# Fitting an antibody to an ECF sigma factor

The surface this antibody covers is a patchwork of helices and loops, where acidic and basic side chains lie among leucines, a valine and a tryptophan. It belongs to an RNA polymerase ECF-type sigma factor from the FCB group of bacteria. Every structure and every effect on binding described here comes from computation, not experiment.

Target sequence: MNKFRGCATARVMPDRDDEFVQLVRENDVRLRKICRVYADNTEAQRDLYQDILVELWRSFSSFERDAQPGTWLYRVALNTALSHDRSRAVRNEATLDADHPVWTDGVSRPDKRLDRDEKLDRLYAAIDRLDDVDKALVMMYLDEKSYREMGDVLGLSESHVGVKLHRVKNKLASWLEAPPA

Starting antibody Fv: VH: EVQLQESGPSLVKPSQTLSLTCSVTGDSISRKQVSWIRKFPGNKLEYMGYIESDGDTEYHPSLKSRISITRDTSKNQHYLQLSSVTTEDTATYYCANRQARYWGEGTLVTVSA VL: DIVLTQSPATLSVTPGDSVSLSCRASQSIDKLVHWYQQKSHESPRLLIKYAKLLASGIPSRFSGSGSGTDFTLSINSVETEDFGMYFCQQRLDEPYTFGGGTKLEIK

HC and LC mark the antibody's heavy and light chains, each numbered sequentially. The starting design is the first running best.

## 1. LC positions 50 and 53

Problem: What do LC p.Tyr50Phe and LC p.Leu53Pro do in CDR-L2?

Solution: Predicted binding is far weaker. LC Tyr50 originally rests against target Leu82 and Val133, and LC Leu53 against target Leu82. Proline may distort the loop, but the variant has no reliable pose to show this.

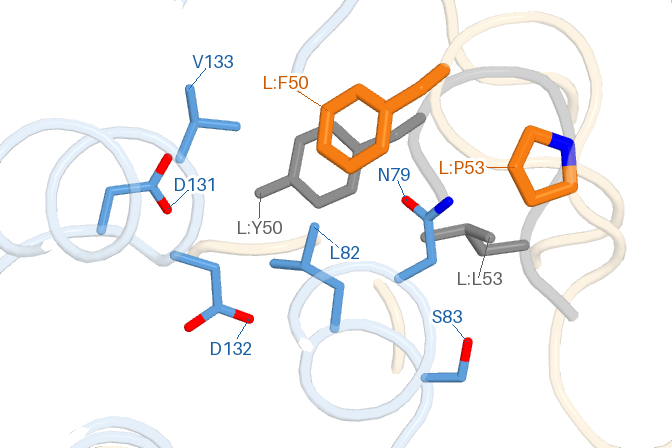
LC p.Tyr50Phe and p.Leu53Pro near target Leu82 and Val133, with old side chains gray, new ones orange and target residues blue. The close-ups each come from a single predicted structure, whose polar contacts are dashed; only those that persist from model to model count as bonds in the text.

## 2. HC position 29, LC position 30

Problem: How do HC p.Ile29Asn in CDR-H1 and LC p.Asp30Tyr in CDR-L1 fare?

Solution: The variant comes out far behind in the prediction. HC Ile29 only grazes target Asp128, while LC Asp30 hydrogen-bonds to target His160 and the Ser157 backbone. Bulky tyrosine may disrupt those bonds, though its placement is uncertain.

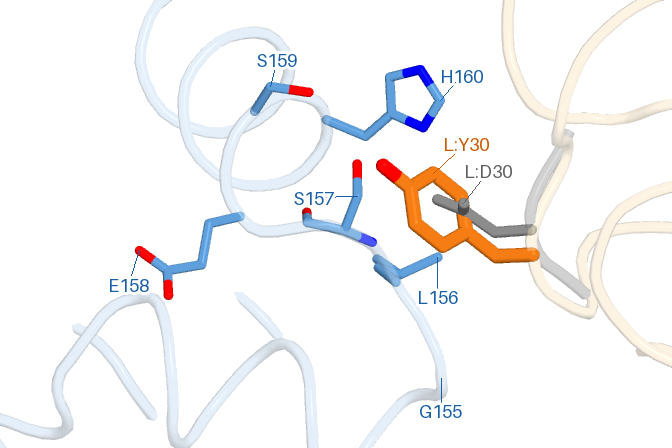
LC p.Asp30Tyr overlaid on the earlier pose, near target Ser157 and His160.

## 3. LC positions 30 and 53

Problem: What about LC p.Asp30Asn with LC p.Leu53Gly?

Solution: This pair is predicted to bind worse. Asparagine removes the charge beside target His160, and glycine removes the side chain covering target Leu82. Either could matter, and the new contacts are unresolved.

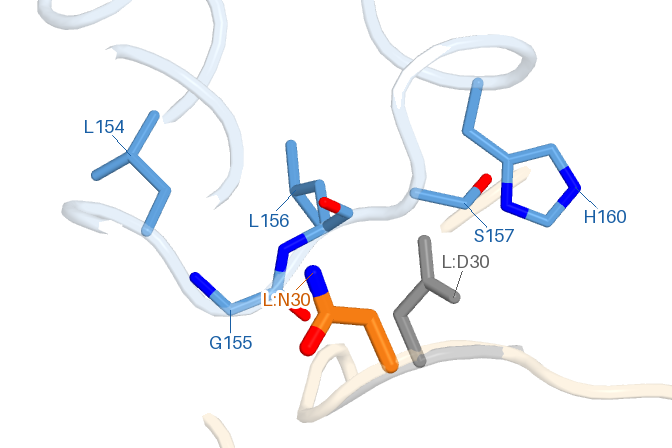
LC p.Asp30Asn overlaid on the earlier pose, near target Leu156 and His160.

## 4. HC position 29, LC position 49

Problem: What follows from HC p.Ile29Lys and the framework mutation LC p.Lys49His?

Solution: A much weaker binder is expected, with no dependable pose. LC Lys49 hydrogen-bonds to the backbone of target Leu82, but its replacement cannot be judged apart from the added HC charge.

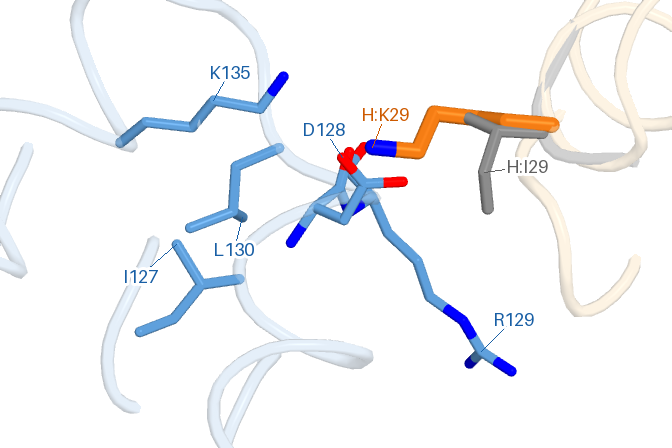
HC p.Ile29Lys overlaid on the earlier pose, near target Asp128 and Arg129.

## 5. HC position 98, LC position 53

Problem: How does HC p.Arg98His in CDR-H3 combine with LC p.Leu53Tyr?

Solution: The modelled interface deteriorates sharply. Replacing HC Arg98 should ease repulsion from target Lys171, while tyrosine adds bulk beside target Leu82. Without a trustworthy pose, the cause stays open.

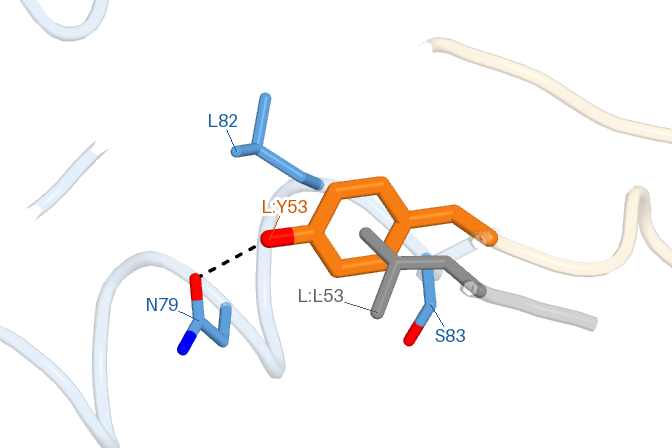
LC p.Leu53Tyr beside target Asn79, Leu82 and Ser83.

## 6. HC position 29, LC position 30

Problem: What happens with HC p.Ile29Glu and LC p.Asp30Ser?

Solution: Predicted binding is weaker. Glutamate could repel target Asp128, and serine may not reach target His160, but the uncertain pose confirms neither idea.

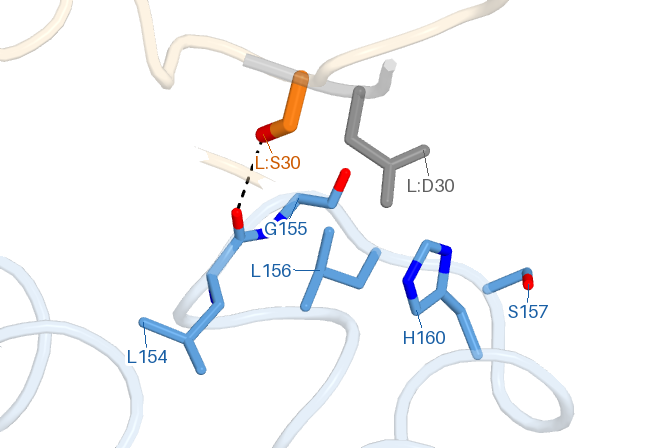
LC p.Asp30Ser beside target Ser157 and His160.

## 7. LC positions 53 and 55

Problem: How does CDR-L2 respond to LC p.Leu53Tyr and LC p.Ala55Leu?

Solution: The variant comes out behind in the prediction. LC Ala55 has no lasting contact to lose, so tyrosine may be fitting poorly against target Leu82, although neither new side chain can be placed reliably.

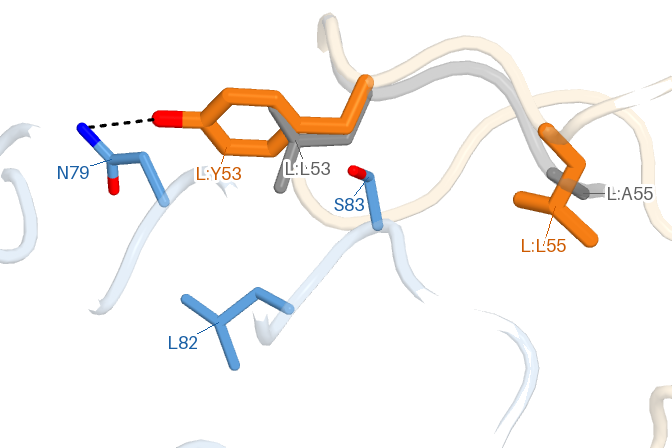
LC p.Leu53Tyr and p.Ala55Leu near target Leu82 and Ser83.

## 8. HC position 29, LC position 50

Problem: What comes of HC p.Ile29Val with LC p.Tyr50Arg?

Solution: The pair is predicted to bind far worse. Valine trims a methyl-sized piece near target Asp128, while arginine brings charge toward nonpolar target Leu82 and Val133. That mismatch is plausible, but the geometry is unsettled.

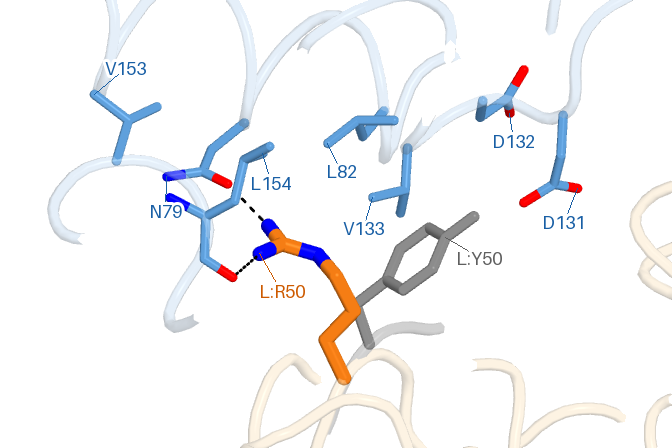
LC p.Tyr50Arg near target Leu82, Asp132 and Val133.

## 9. HC position 29, LC position 96

Problem: What if HC p.Ile29Val accompanies LC p.Tyr96Ala in CDR-L3?

Solution: Predicted binding is much weaker, leaving the start as the running best. HC Ile29 and LC Tyr96 merely brush target Asp128 and Asp131, respectively, and no clear pose emerges. These contacts do not explain the loss.

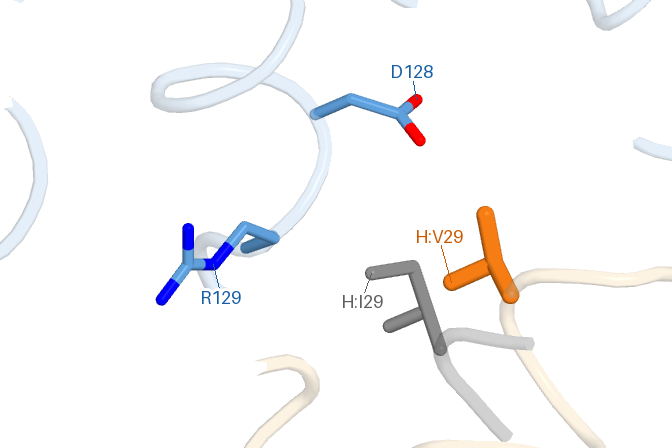
HC p.Ile29Val beside target Asp128 and Arg129.

## 10. HC position 27, LC position 55

Problem: What do HC p.Asp27Asn in CDR-H1 and LC p.Ala55Leu do together?

Solution: The modelled interface improves, and both mutations enter the running best. Neutral HC Asn27 removes a like-charge pairing with target Asp40, and the larger LC Leu55 reaches target Ser83. Either may help. LC Lys49 also trades its contact with target Ser83 for a salt bridge to target Asp132.

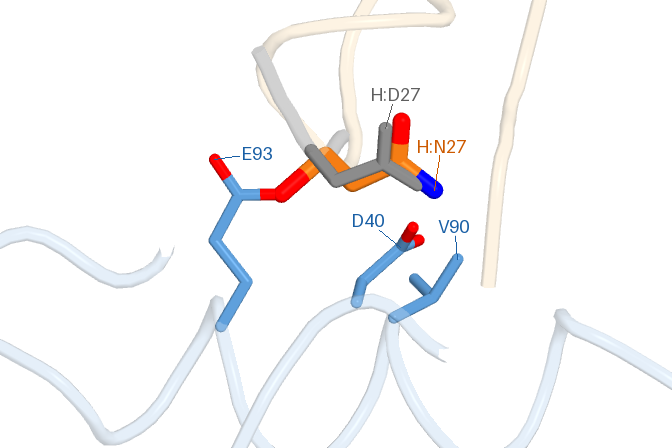
HC p.Asp27Asn near target Asp40 and Val90, with the old binder overlaid on the new pose.

## 11. HC position 99, LC position 52

Problem: How do HC p.Gln99Glu in CDR-H3 and LC p.Lys52Ser in CDR-L2 fare?

Solution: The variant comes out ahead in the prediction and becomes the running best. Local contacts do not explain why: HC Glu99 turns a faint contact with target Asp132 into a like-charge pairing, and LC position 52 has no steady contact before or after. The benefit may be indirect, since HC Arg101 gains a hydrogen bond to the target Ser83 backbone and HC Tyr102 settles against target Asp85.

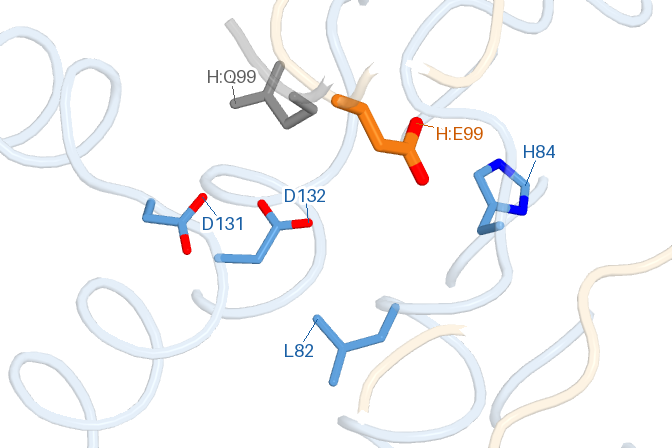
HC p.Gln99Glu near target Asp131 and Asp132.

## 12. HC position 98, LC position 92

Problem: What is the effect of HC p.Arg98Tyr with LC p.Leu92Gln in CDR-L3?

Solution: The variant is expected to be a far weaker binder. In the running best, HC Arg98 hydrogen-bonds to the backbone of target Arg129, and LC Leu92 lies against target His160. Both contacts may suffer, but no credible pose is available.

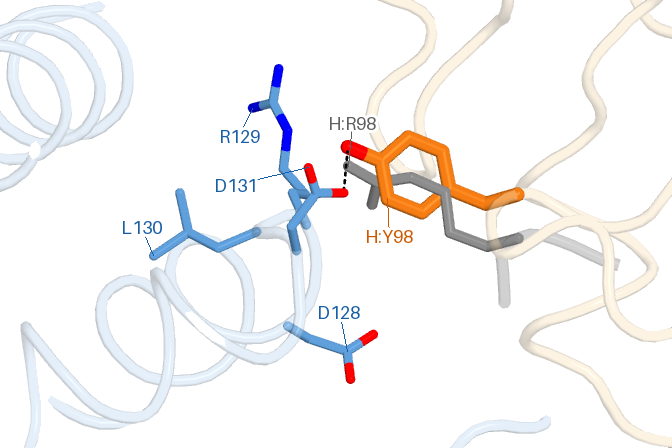
HC p.Arg98Tyr near target Arg129 and Asp131.

## 13. HC position 52, LC position 50

Problem: What happens with HC p.Glu52Leu in CDR-H2 and LC p.Tyr50Leu?

Solution: Predicted binding is far stronger, giving a new running best. HC Leu52 keeps glutamate's contact with target Arg129 and adds target Trp175, whose ring plausibly suits a nonpolar neighbour. HC Asp56 swaps its salt bridge with target Arg129 for a hydrogen bond to that tryptophan. LC Leu50 still meets target Val133, but loses tyrosine's hydrogen bond there and its packing against target Leu82. Neither mutation can take sole credit.

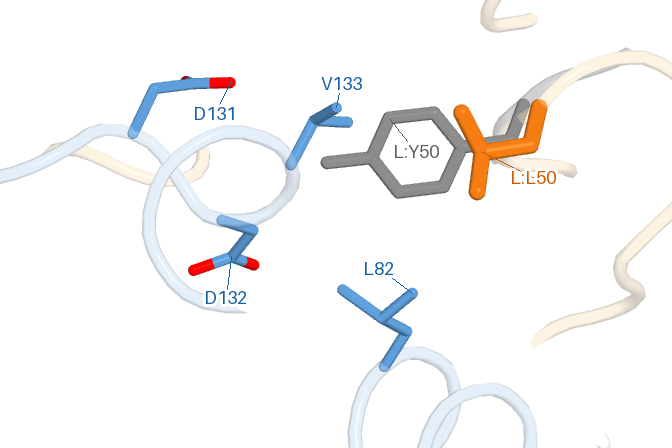
LC p.Tyr50Leu near target Leu82 and Val133.

## 14. HC positions 52 and 53

Problem: How does CDR-H2 respond to HC p.Leu52Tyr and HC p.Ser53Thr?

Solution: Predicted binding is about the same, so the running best stands. Tyrosine covers target Arg129 and Trp175 as leucine does. Threonine loses serine's hydrogen bond to that arginine, perhaps offset by the returning HC Asp56 salt bridge.

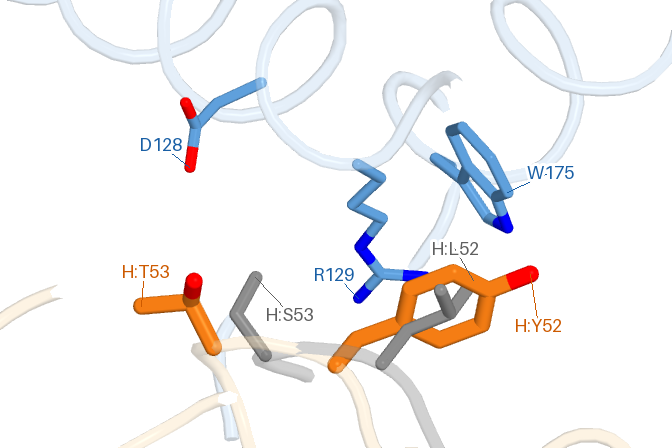
HC p.Leu52Tyr and p.Ser53Thr beside target Asp128, Arg129 and Trp175.

## 15. LC positions 49 and 50

Problem: What follows from LC p.Lys49Ala and LC p.Leu50Pro?

Solution: The variant comes out roughly level in the prediction and is not kept. Alanine gives up lysine's bonds to target Leu82 and Asp132, and proline loses touch with target Val133. New backbone hydrogen bonds from HC Glu1 and Val2 to target Ser87 may compensate.

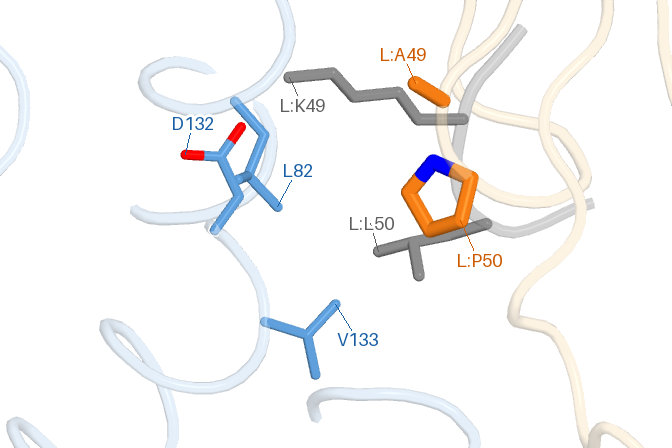
LC p.Lys49Ala and p.Leu50Pro near target Leu82, Asp132 and Val133.

## 16. LC positions 28 and 53

Problem: What about LC p.Ser28Gly in CDR-L1 with LC p.Leu53Phe?

Solution: The pair is predicted to bind worse and is set aside. LC position 28 skims target His160 either way. Phenylalanine keeps target Asn79 and Leu82 but loses Ser83, suggesting that a flat ring fits less well than branched leucine. HC Asn27 also loses a hydrogen bond to target Asp40.

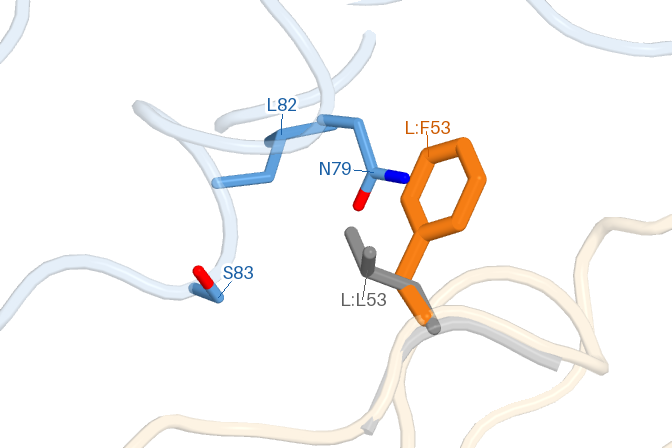
LC p.Leu53Phe beside target Asn79, Leu82 and Ser83.

## What this target wants

The overall best is variant 13, predicted to bind far better than the start. It carries HC p.Asp27Asn, p.Glu52Leu and p.Gln99Glu, with LC p.Tyr50Leu, p.Lys52Ser and p.Ala55Leu.

Final sequence: VH: EVQLQESGPSLVKPSQTLSLTCSVTGNSISRKQVSWIRKFPGNKLEYMGYILSDGDTEYHPSLKSRISITRDTSKNQHYLQLSSVTTEDTATYYCANREARYWGEGTLVTVSA VL: DIVLTQSPATLSVTPGDSVSLSCRASQSIDKLVHWYQQKSHESPRLLIKLASLLLSGIPSRFSGSGSGTDFTLSINSVETEDFGMYFCQQRLDEPYTFGGGTKLEIK

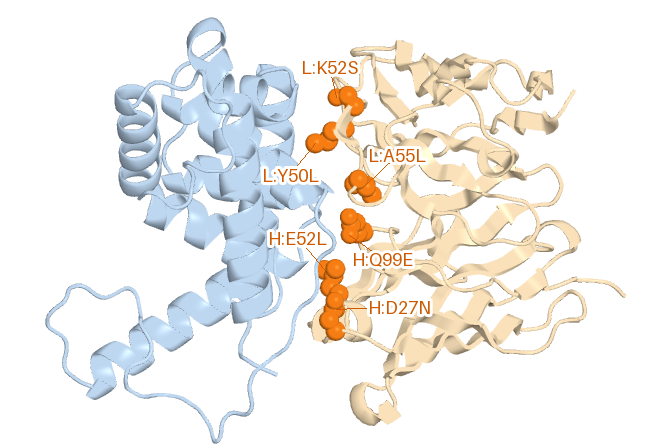
The final complex, with the target pale blue, the binder pale orange and mutated side chains as orange spheres.

Because the mutations come in pairs, preferences at single positions are inferences. On the light chain, the predictions favor leucines: LC Leu50 against target Val133, LC Leu53 and Leu55 along the target helix bearing Leu82 and Ser83, and LC Leu92 against target His160. They also favor keeping LC Asp30 to hydrogen-bond with target Ser157 and His160.

On the heavy chain, they favor a neutral amide at position 27 beside target Asp40, and leucine or tyrosine at position 52 against target Arg129 and Trp175. HC Arg98, Arg101 and Tyr102 supply hydrogen bonds to the target Arg129 backbone and the stretch from Ser83 to Asp85.

The predictions argue against proline, glycine or an aromatic ring at LC position 53, arginine at LC position 50, and replacing HC Ile29, HC Arg98 or LC Asp30. Every variant with such a change comes out behind in the prediction.